Design review of an antibody Fv against a Microbacteriaceae histidine phosphatase family protein

Target sequence: MSRTLHIMRHAKSDWSTGEPDHERPLNGRGRKDALAAGRYLASFGRSIDRVLSSSSTRTRETWARVEQEGVSANSIEFLDAIYEASTASALRLLREVPNDAQSVLWLGHFPTVEDLVFTLGQPDDNPAWQRISEKYPTSAIATLEFDGEWSILARESCQLIDFVIPRG

Starting Fv: VH: QVQLQQSGPELVRPGVSVKISCKGSGYSFTFKGVHWVKQSHAESLEWIGVIIYNFRFTNYNQKFKDKATMTVDISSSTAYLELARLTSEDSAIYYCARGIGPFRIFDYWGQGTLVTVSS VL: DIVMTQTPKFLLVSAGDKVTITCKASQSIEGMVTWYQQKPGQSPKLLIYYASNRHAGVPDRFTGSGYGTDFTFTISTVQAEDLAVYFCQQGDELPHTFGGGTKVEIK

A model of the two together, with the target as the first chain:
Amino acid sequence: MSRTLHIMRHAKSDWSTGEPDHERPLNGRGRKDALAAGRYLASFGRSIDRVLSSSSTRTRETWARVEQEGVSANSIEFLDAIYEASTASALRLLREVPNDAQSVLWLGHFPTVEDLVFTLGQPDDNPAWQRISEKYPTSAIATLEFDGEWSILARESCQLIDFVIPRG
Amino acid sequence: QVQLQQSGPELVRPGVSVKISCKGSGYSFTFKGVHWVKQSHAESLEWIGVIIYNFRFTNYNQKFKDKATMTVDISSSTAYLELARLTSEDSAIYYCARGIGPFRIFDYWGQGTLVTVSS
Amino acid sequence: DIVMTQTPKFLLVSAGDKVTITCKASQSIEGMVTWYQQKPGQSPKLLIYYASNRHAGVPDRFTGSGYGTDFTFTISTVQAEDLAVYFCQQGDELPHTFGGGTKVEIK
């Protein structure tokens, strides 16, 4: 039984608004790129069973644009715990996902999104590893797959399937 | 507990090579980037390079390409920096550091290894 | 290589003063600046990453801001224990590069 984990960094944010960091919104480029990310996620032809998102404005706005492109979710959580999650706390949250979920989107922040991919993924000859090693930019999505329950997530428990940098 | 333990001080003559070790513990050493940084004076930090063993990624600062060689011994979770043909310009403290996500933010540093090149 | 120009090189301040340190990158690095503290005889320690995020355990008096090329690091009310050299570092592209450092002394 294969399960899918999408690990996404929020789209590009606006640094000119004077808002506190948690409230900083997307900029125009970020809004376009989030729509492109939605088109990529929609191409999987299924809803996402569970979205685990940071509670920040930029992650909420990223999800709104993804949803606008026809991606639906059975459950959406906006969690303060994800906003400043360490890799360890991120893994704990992911291991608690109910086993009736087959697909999860983690929508969060650098550096944790990159560290999660390098923790969970098995090293192999996939050229995406070189690209991720160079940069994990805004809107980027790594797609991982694994067999078994969410509670087994550990170092090297997943296969890296794809890494995309959607641009609108 | 994440720890990076470096080998002790080196006092060497010009023209020789030195090999500095950095032993990682408390984490999966070969999955994180091991970075090397030179501090020649209090206000001078220079990035030498990075090695991520399990992901087959190695990158050297061009300034150090002909000076430095980075290797990893996976059985001992130890990274090495070899400095060749030492001159007085190589006298410095050399640090290893771990990257958050493999490359960009150095969250744990070794204690440093003083290399002194004397005539 | 991206040049990080850090100013000032030296600050002599009193406890309770505000300290402001700037770094300017020779090209946009978005928010990819990191700030380190190096106390005498110690290795550098991470304070601020991605321009404004405090590392775990870092007191609230340490803040960072900026985007693109201009970055600011602030100690709102400096304490005696904050005597150190502070460095910025860009993490946007290889080779990673550091600012020249700012020595903060407390009188």

The site combined a hydrophobic patch of Phe118, Pro123 and Trp129 with a neighbouring surface at Phe110 and Pro111. Around these lay acidic residues, including Glu114, Asp115, Glu134 and Glu156, and the basic Arg9, Lys135 and Arg155. The starting heavy chain covered the patch with CDR-H2 and CDR-H3, while the light chain reached Phe110, Arg9 and Lys135.

All structures and binding effects were computed, and none was measured. Binder residues carry H: or L: for the heavy or light chain, target residues have no prefix, and numbering is sequential along each chain. Each mutant was compared with the reference, the best design up to that point.

The first mutant was H:Phe31→Glu/L:Glu93→Ser. The CDR-H1 phenylalanine had packed on Arg155 and Glu156, and the CDR-L3 glutamate had no steady contact. Engineered into the starting design, the pair was predicted to tighten binding greatly, and it became the reference. L:Ser93 hydrogen-bonded to Lys135, while H:Glu31 sat near the like charge of Glu156, which would not explain a gain. The pose also shifted, bringing H:Asn54 onto Pro123, H:Phe57 onto Glu134 and L:Tyr50 onto Pro111 at the expense of other contacts. Neither mutation could be credited alone.

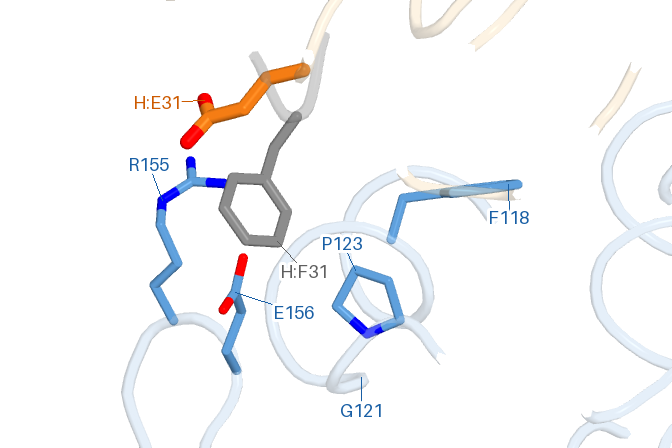
H:Phe31→Glu near Arg155 and Glu156, with the old side chain gray, the new one orange and target residues blue. Each close-up shows one of several predicted models, with close polar atoms joined by dashes; the discussion ignores those that don't recur across predictions.

H:Phe103→Gln replaced a CDR-H3 ring that had packed on Phe118. For this variant, the predicted strength of binding persisted, and the reference was unchanged. The glutamine found no steady contact, suggesting that the ring had contributed little in this pose.

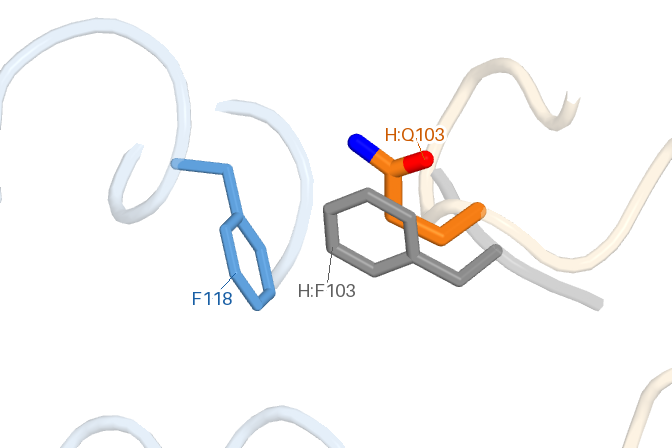
H:Phe103→Gln beside Phe118.

H:Phe55→Arg/H:Arg56→Lys altered adjacent CDR-H2 residues. The phenylalanine had packed on Phe118, Pro123 and Trp129, and the arginine had formed a salt bridge with Asp125 and a backbone hydrogen bond to Gln130. The variant's modelled engagement with the target likely faded, and it was set aside. H:Arg55 still lay on Phe118 and Trp129 and hydrogen-bonded to the Phe118 backbone, but it lost Pro123. H:Lys56 kept only the backbone bond. Either a charge on the hydrophobic patch or the missing salt bridge could have been responsible.

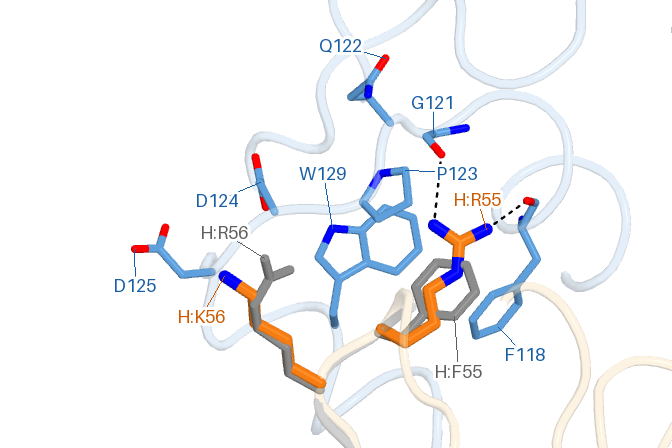
H:Phe55→Arg/H:Arg56→Lys with Phe118, Pro123, Asp125 and Trp129.

H:Arg56→Asn changed only the residue that had paired with Asp125 and bonded through its backbone to Gln130. The prediction flagged a possible affinity loss, and the mutation was dropped. Asparagine, like lysine, preserved the backbone bond without the salt bridge. Arginine's reach and charge therefore seemed useful at this stage.

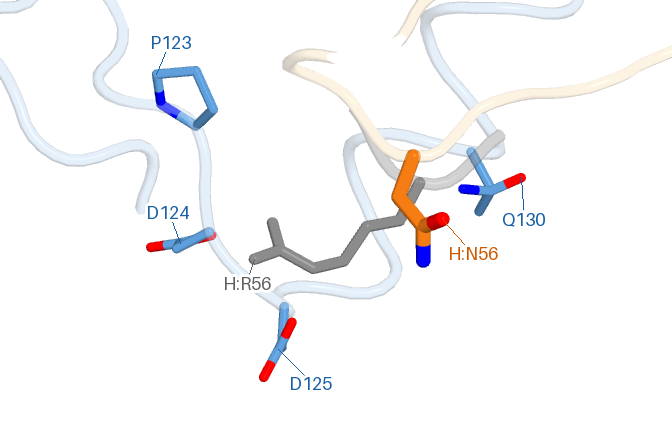
H:Arg56→Asn with Asp125 and Gln130.

H:Phe103→Glu returned to the CDR-H3 ring on Phe118. Built into the reference, the mutation was predicted to loosen binding and was not kept. The glutamate made no steady contact, and H:Phe57 lost its packing on Glu134. Since the similarly sized glutamine had been tolerated, the likely cost was a negative charge beside a hydrophobic patch with an acidic rim.

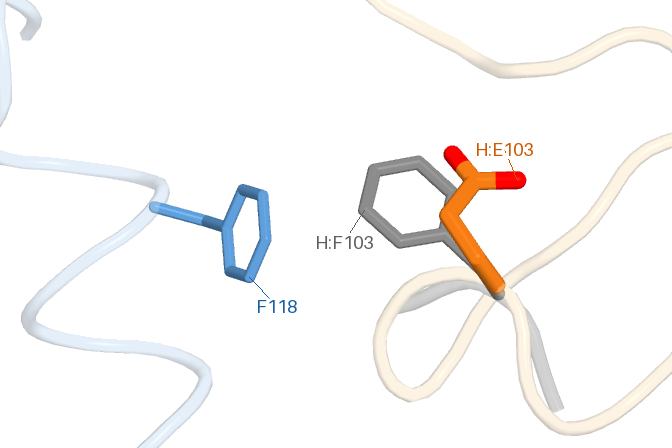
H:Phe103→Glu beside Phe118.

H:Phe57→Leu/L:Glu30→Asp changed a CDR-H2 ring that had rested on Gln130, Ser133 and Glu134, and a CDR-L1 acid paired with Arg9. The computed strength of binding grew, making this mutant the reference. H:Leu57 packed on Phe118, Trp129 and Gln130, and L:Asp30 retained the salt bridge. H:Asn59 gained hydrogen bonds to Gln130 and Ser133, although H:Asn54 left Pro123 and H:Arg104 lost its bond to the Glu134 backbone. Leucine plausibly fitted the hydrophobic patch better, but its effect was not separated from that of the aspartate.

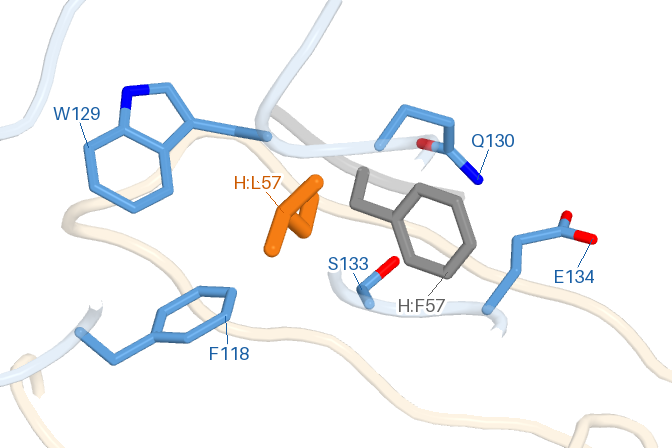
H:Phe57→Leu among Phe118, Trp129, Gln130, Ser133 and Glu134.

H:Asn54→Leu replaced a CDR-H2 residue that had only grazed Pro123 and Glu156. Predicted engagement with the target likely remained steady, so the asparagine stayed. The leucine did pack on Pro123, but extra hydrophobic contact at this edge of the patch apparently added little.

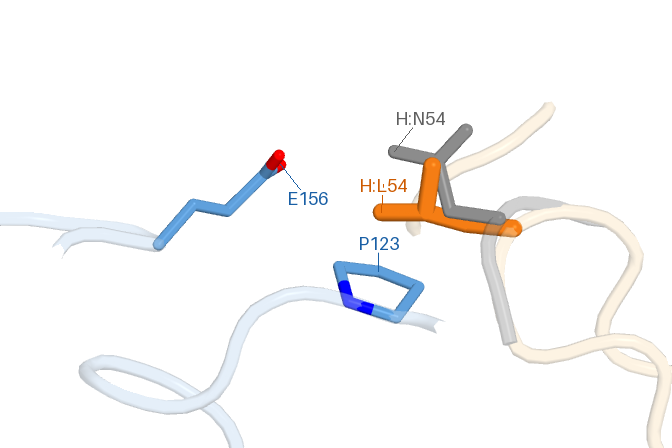
H:Asn54→Leu with Pro123 and Glu156.

H:Pro102→Val/H:Phe103→Leu/L:Gly31→Lys combined changes in CDR-H3 and CDR-L1. The proline had packed on Glu114 and Phe118, the phenylalanine had by then packed on Phe118 and Ser133, and the glycine had no steady contact. The model flagged a possible affinity gain, and all three mutations entered the reference. H:Val102 lay on Phe118, H:Leu103 kept the ring's partners, and L:Lys31 only brushed Glu84 and Phe110. Branched aliphatic side chains may have settled better around Phe118, though the contacts did not clearly explain the result. H:Arg56 even lost its salt bridge to Asp125, so that pairing was evidently dispensable here.

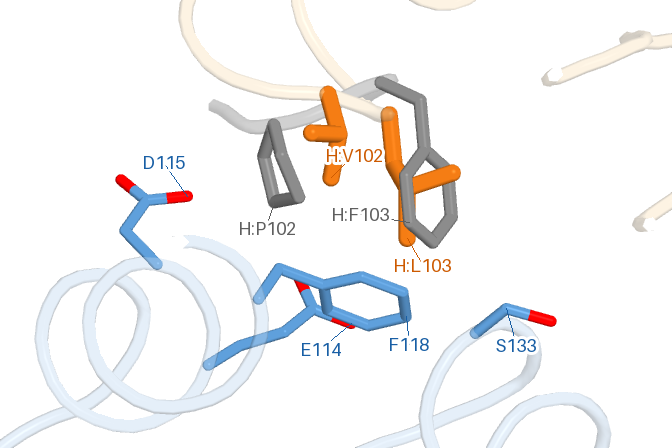
H:Pro102→Val and H:Phe103→Leu with Glu114, Asp115, Phe118 and Ser133.

H:Leu57→Gly/H:Arg104→Glu altered both loops over the patch. The leucine had packed on Phe118, Trp129 and Gln130. The CDR-H3 arginine had packed on Phe110, formed a salt bridge with Glu114 and hydrogen-bonded to the backbone of Ser133 and Glu134. Introduced into the reference, the pair was predicted to loosen binding severely and was discarded. The complex could not be placed with confidence, so no new contacts could be read. Glycine removed a packing side chain, and glutamate would presumably repel Glu114 and could not donate hydrogen bonds to backbone carbonyls. Either change might have been enough.

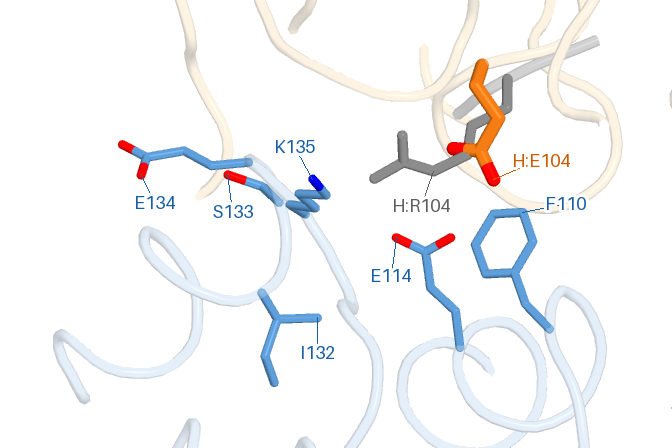
H:Arg104→Glu with Phe110, Glu114, Ser133 and Glu134.

H:Ile52→Leu changed a CDR-H2 residue that had made no steady contact with the target. The predicted strength of binding grew, and the mutant became the reference. The leucine reached Phe118, while H:Val102 gained packing and a backbone hydrogen bond with Asp115. Because the two side chains are isomers, the benefit probably came from shape, with the branch moved one carbon farther out toward the target's ring.

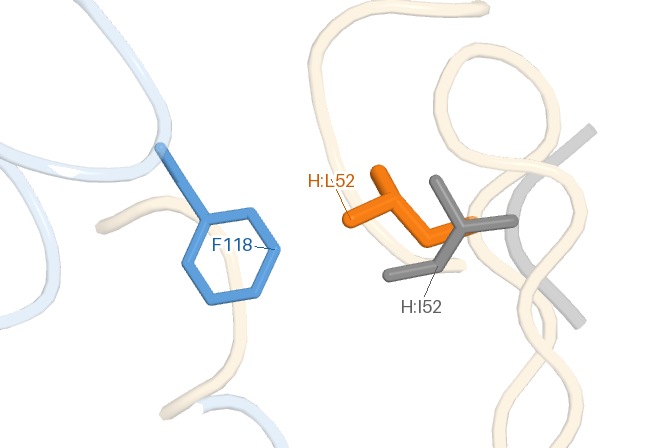
H:Ile52→Leu beside Phe118.

H:Gly101→Arg/H:Val102→Arg replaced a CDR-H3 glycine that had lightly contacted Asp115 and the valine that lay on Asp115 and Phe118. Modelled engagement likely faded sharply, and neither mutation was retained. H:Arg101 nevertheless formed a salt bridge with Asp115 and a hydrogen bond to Thr87, and H:Arg102 packed on Phe118 and bonded to its backbone. The backbone bond from H:102 to Asp115 disappeared, as did the H:Asn54 bond to Glu156 and the H:Glu31 packing on Arg155. The bulky, charged side chains may have cost more in crowding and desolvation than their new bonds repaid.

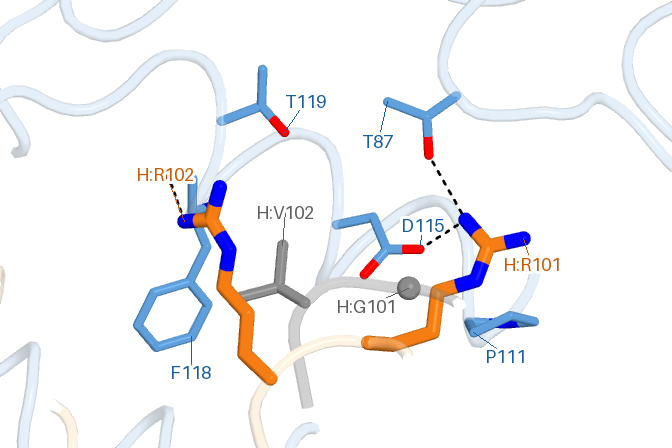
H:Gly101→Arg/H:Val102→Arg with Thr87, Asp115 and Phe118.

H:Gly99→Ala/L:Met32→Ala changed a CDR-H3 glycine without steady contacts and a CDR-L1 methionine that had packed on Phe110. The prediction flagged this pair as possibly neutral for affinity, and the reference stood. H:Ala99 remained out of contact, and L:Ala32 scarcely reached Phe110. L:Tyr50 gained packing on that ring, perhaps compensating. Elsewhere H:Arg56 regained Asp125, while H:Leu57 traded Phe118 and Gln130 for Ser133.

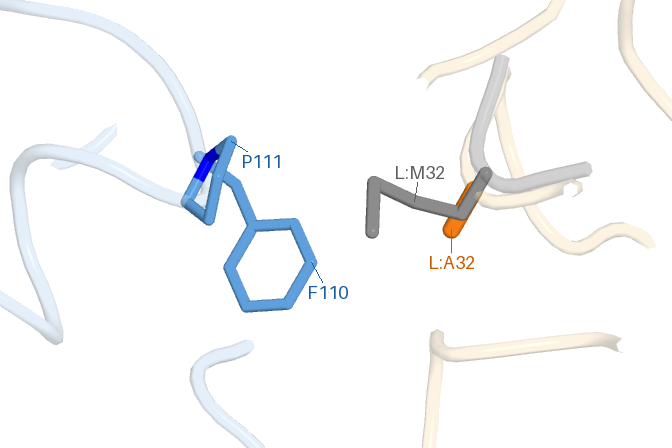
L:Met32→Ala with Phe110 and Pro111.

H:Leu52→Tyr replaced the CDR-H2 leucine that had packed on Phe118. Placed in the reference, the mutation was predicted to loosen binding and was left out. Tyrosine also packed on Phe118, but H:Leu103 lost its own contact there. The space seemed to suit leucine specifically, since isoleucine had fallen short and the larger ring apparently displaced a neighbour.

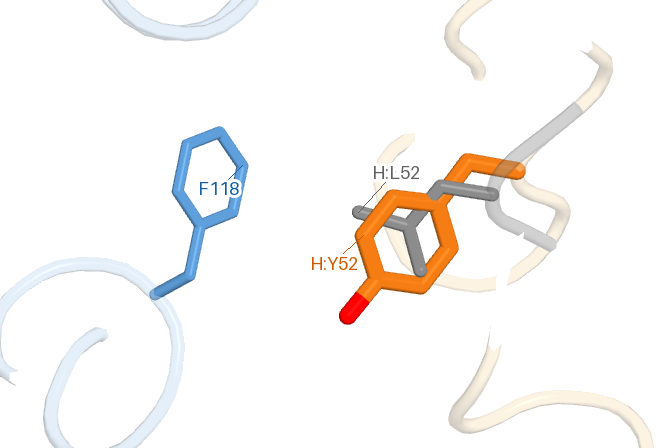
H:Leu52→Tyr beside Phe118.

H:Glu31→Asp/H:Leu57→His changed a glutamate that by now packed on Arg155 and formed a salt bridge with it, and the leucine on Phe118, Trp129 and Gln130. The computed strength of binding shrank greatly, and the mutant was dropped. H:Asp31 preserved the interactions with Arg155, whereas H:His57 held only Trp129. A polar ring on the hydrophobic patch was the likelier cause, although it was not tested alone.

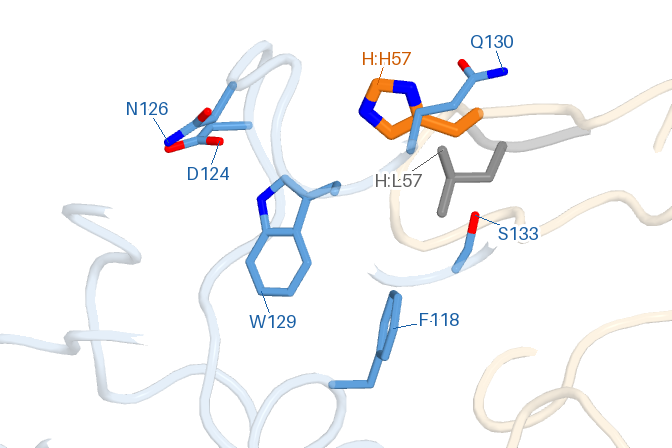
H:Leu57→His with Phe118, Trp129 and Gln130.

H:Asn54→Phe/L:Asp92→Ile replaced an asparagine that had come to hydrogen-bond with Glu156 and a CDR-L3 aspartate paired with Lys135. Predicted engagement likely faded markedly, and the reference was kept. H:Phe54 packed on Pro123 and Glu156, and L:Ile92 on Phe110, but both polar interactions were gone, along with the H:Arg104 bond to the Glu134 backbone. Leucine had earlier been tolerated at H:54, which pointed toward the lost Lys135 salt bridge. However, that test preceded the Glu156 bond, and phenylalanine is bulkier.

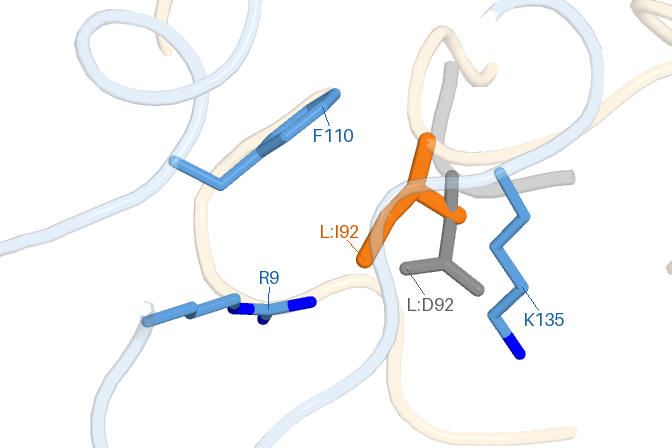
L:Asp92→Ile with Arg9, Phe110 and Lys135.

The best design overall was the reference established by H:Ile52→Leu. It carried H:Phe31→Glu/H:Ile52→Leu/H:Phe57→Leu/H:Pro102→Val/H:Phe103→Leu and L:Glu30→Asp/L:Gly31→Lys/L:Glu93→Ser. Its interface was modelled with confidence, and its predicted binding was far stronger than that of the starting Fv.

Final Fv: VH: QVQLQQSGPELVRPGVSVKISCKGSGYSFTEKGVHWVKQSHAESLEWIGVILYNFRLTNYNQKFKDKATMTVDISSSTAYLELARLTSEDSAIYYCARGIGVLRIFDYWGQGTLVTVSS VL: DIVMTQTPKFLLVSAGDKVTITCKASQSIDKMVTWYQQKPGQSPKLLIYYASNRHAGVPDRFTGSGYGTDFTFTISTVQAEDLAVYFCQQGDSLPHTFGGGTKVEIK

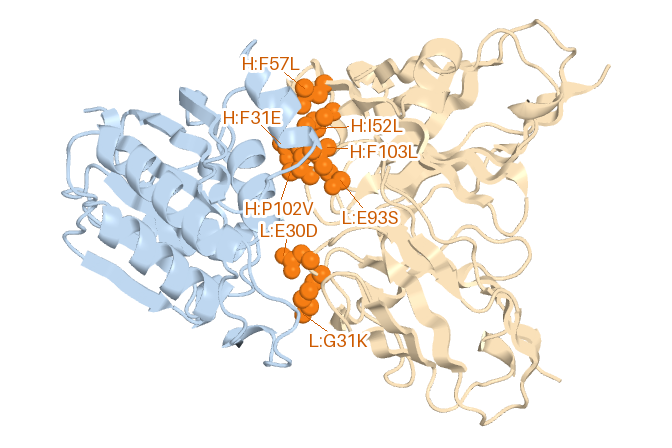
The final complex, with the target pale blue, the binder pale orange and side chains that differ from the start as orange spheres.

The predictions favored a close-fitting hydrophobic cluster around Phe118, formed by H:Leu52, H:Val102 and H:Leu103, with H:Phe55 and H:Leu57 extending onto Trp129. Leucine at H:52 was the only gain isolated by a single mutation. Around this cluster, they favored keeping H:Arg104 against Glu114 and the Ser133 and Glu134 backbone, and H:Asn59 at Gln130 and Ser133. The preferred design also met the target's basic residues with acids: H:Glu31 at Arg155, L:Asp30 at Arg9 and Arg24, and L:Asp92 at Lys135, assisted by L:Ser93. Most of these assignments rested on contacts and combined mutations.

The predictions disfavored tyrosine at H:52, glutamate at H:103 and asparagine in place of H:Arg56. Within combined mutants, they also went against arginine at H:55, H:101 or H:102, glycine or histidine at H:57, charge reversal at H:104, and exchanging the polar contacts of H:Asn54 and L:Asp92 for hydrophobic bulk. Overall, they favored moderately sized nonpolar side chains on the Phe118 patch, with complementary charges kept to its rim.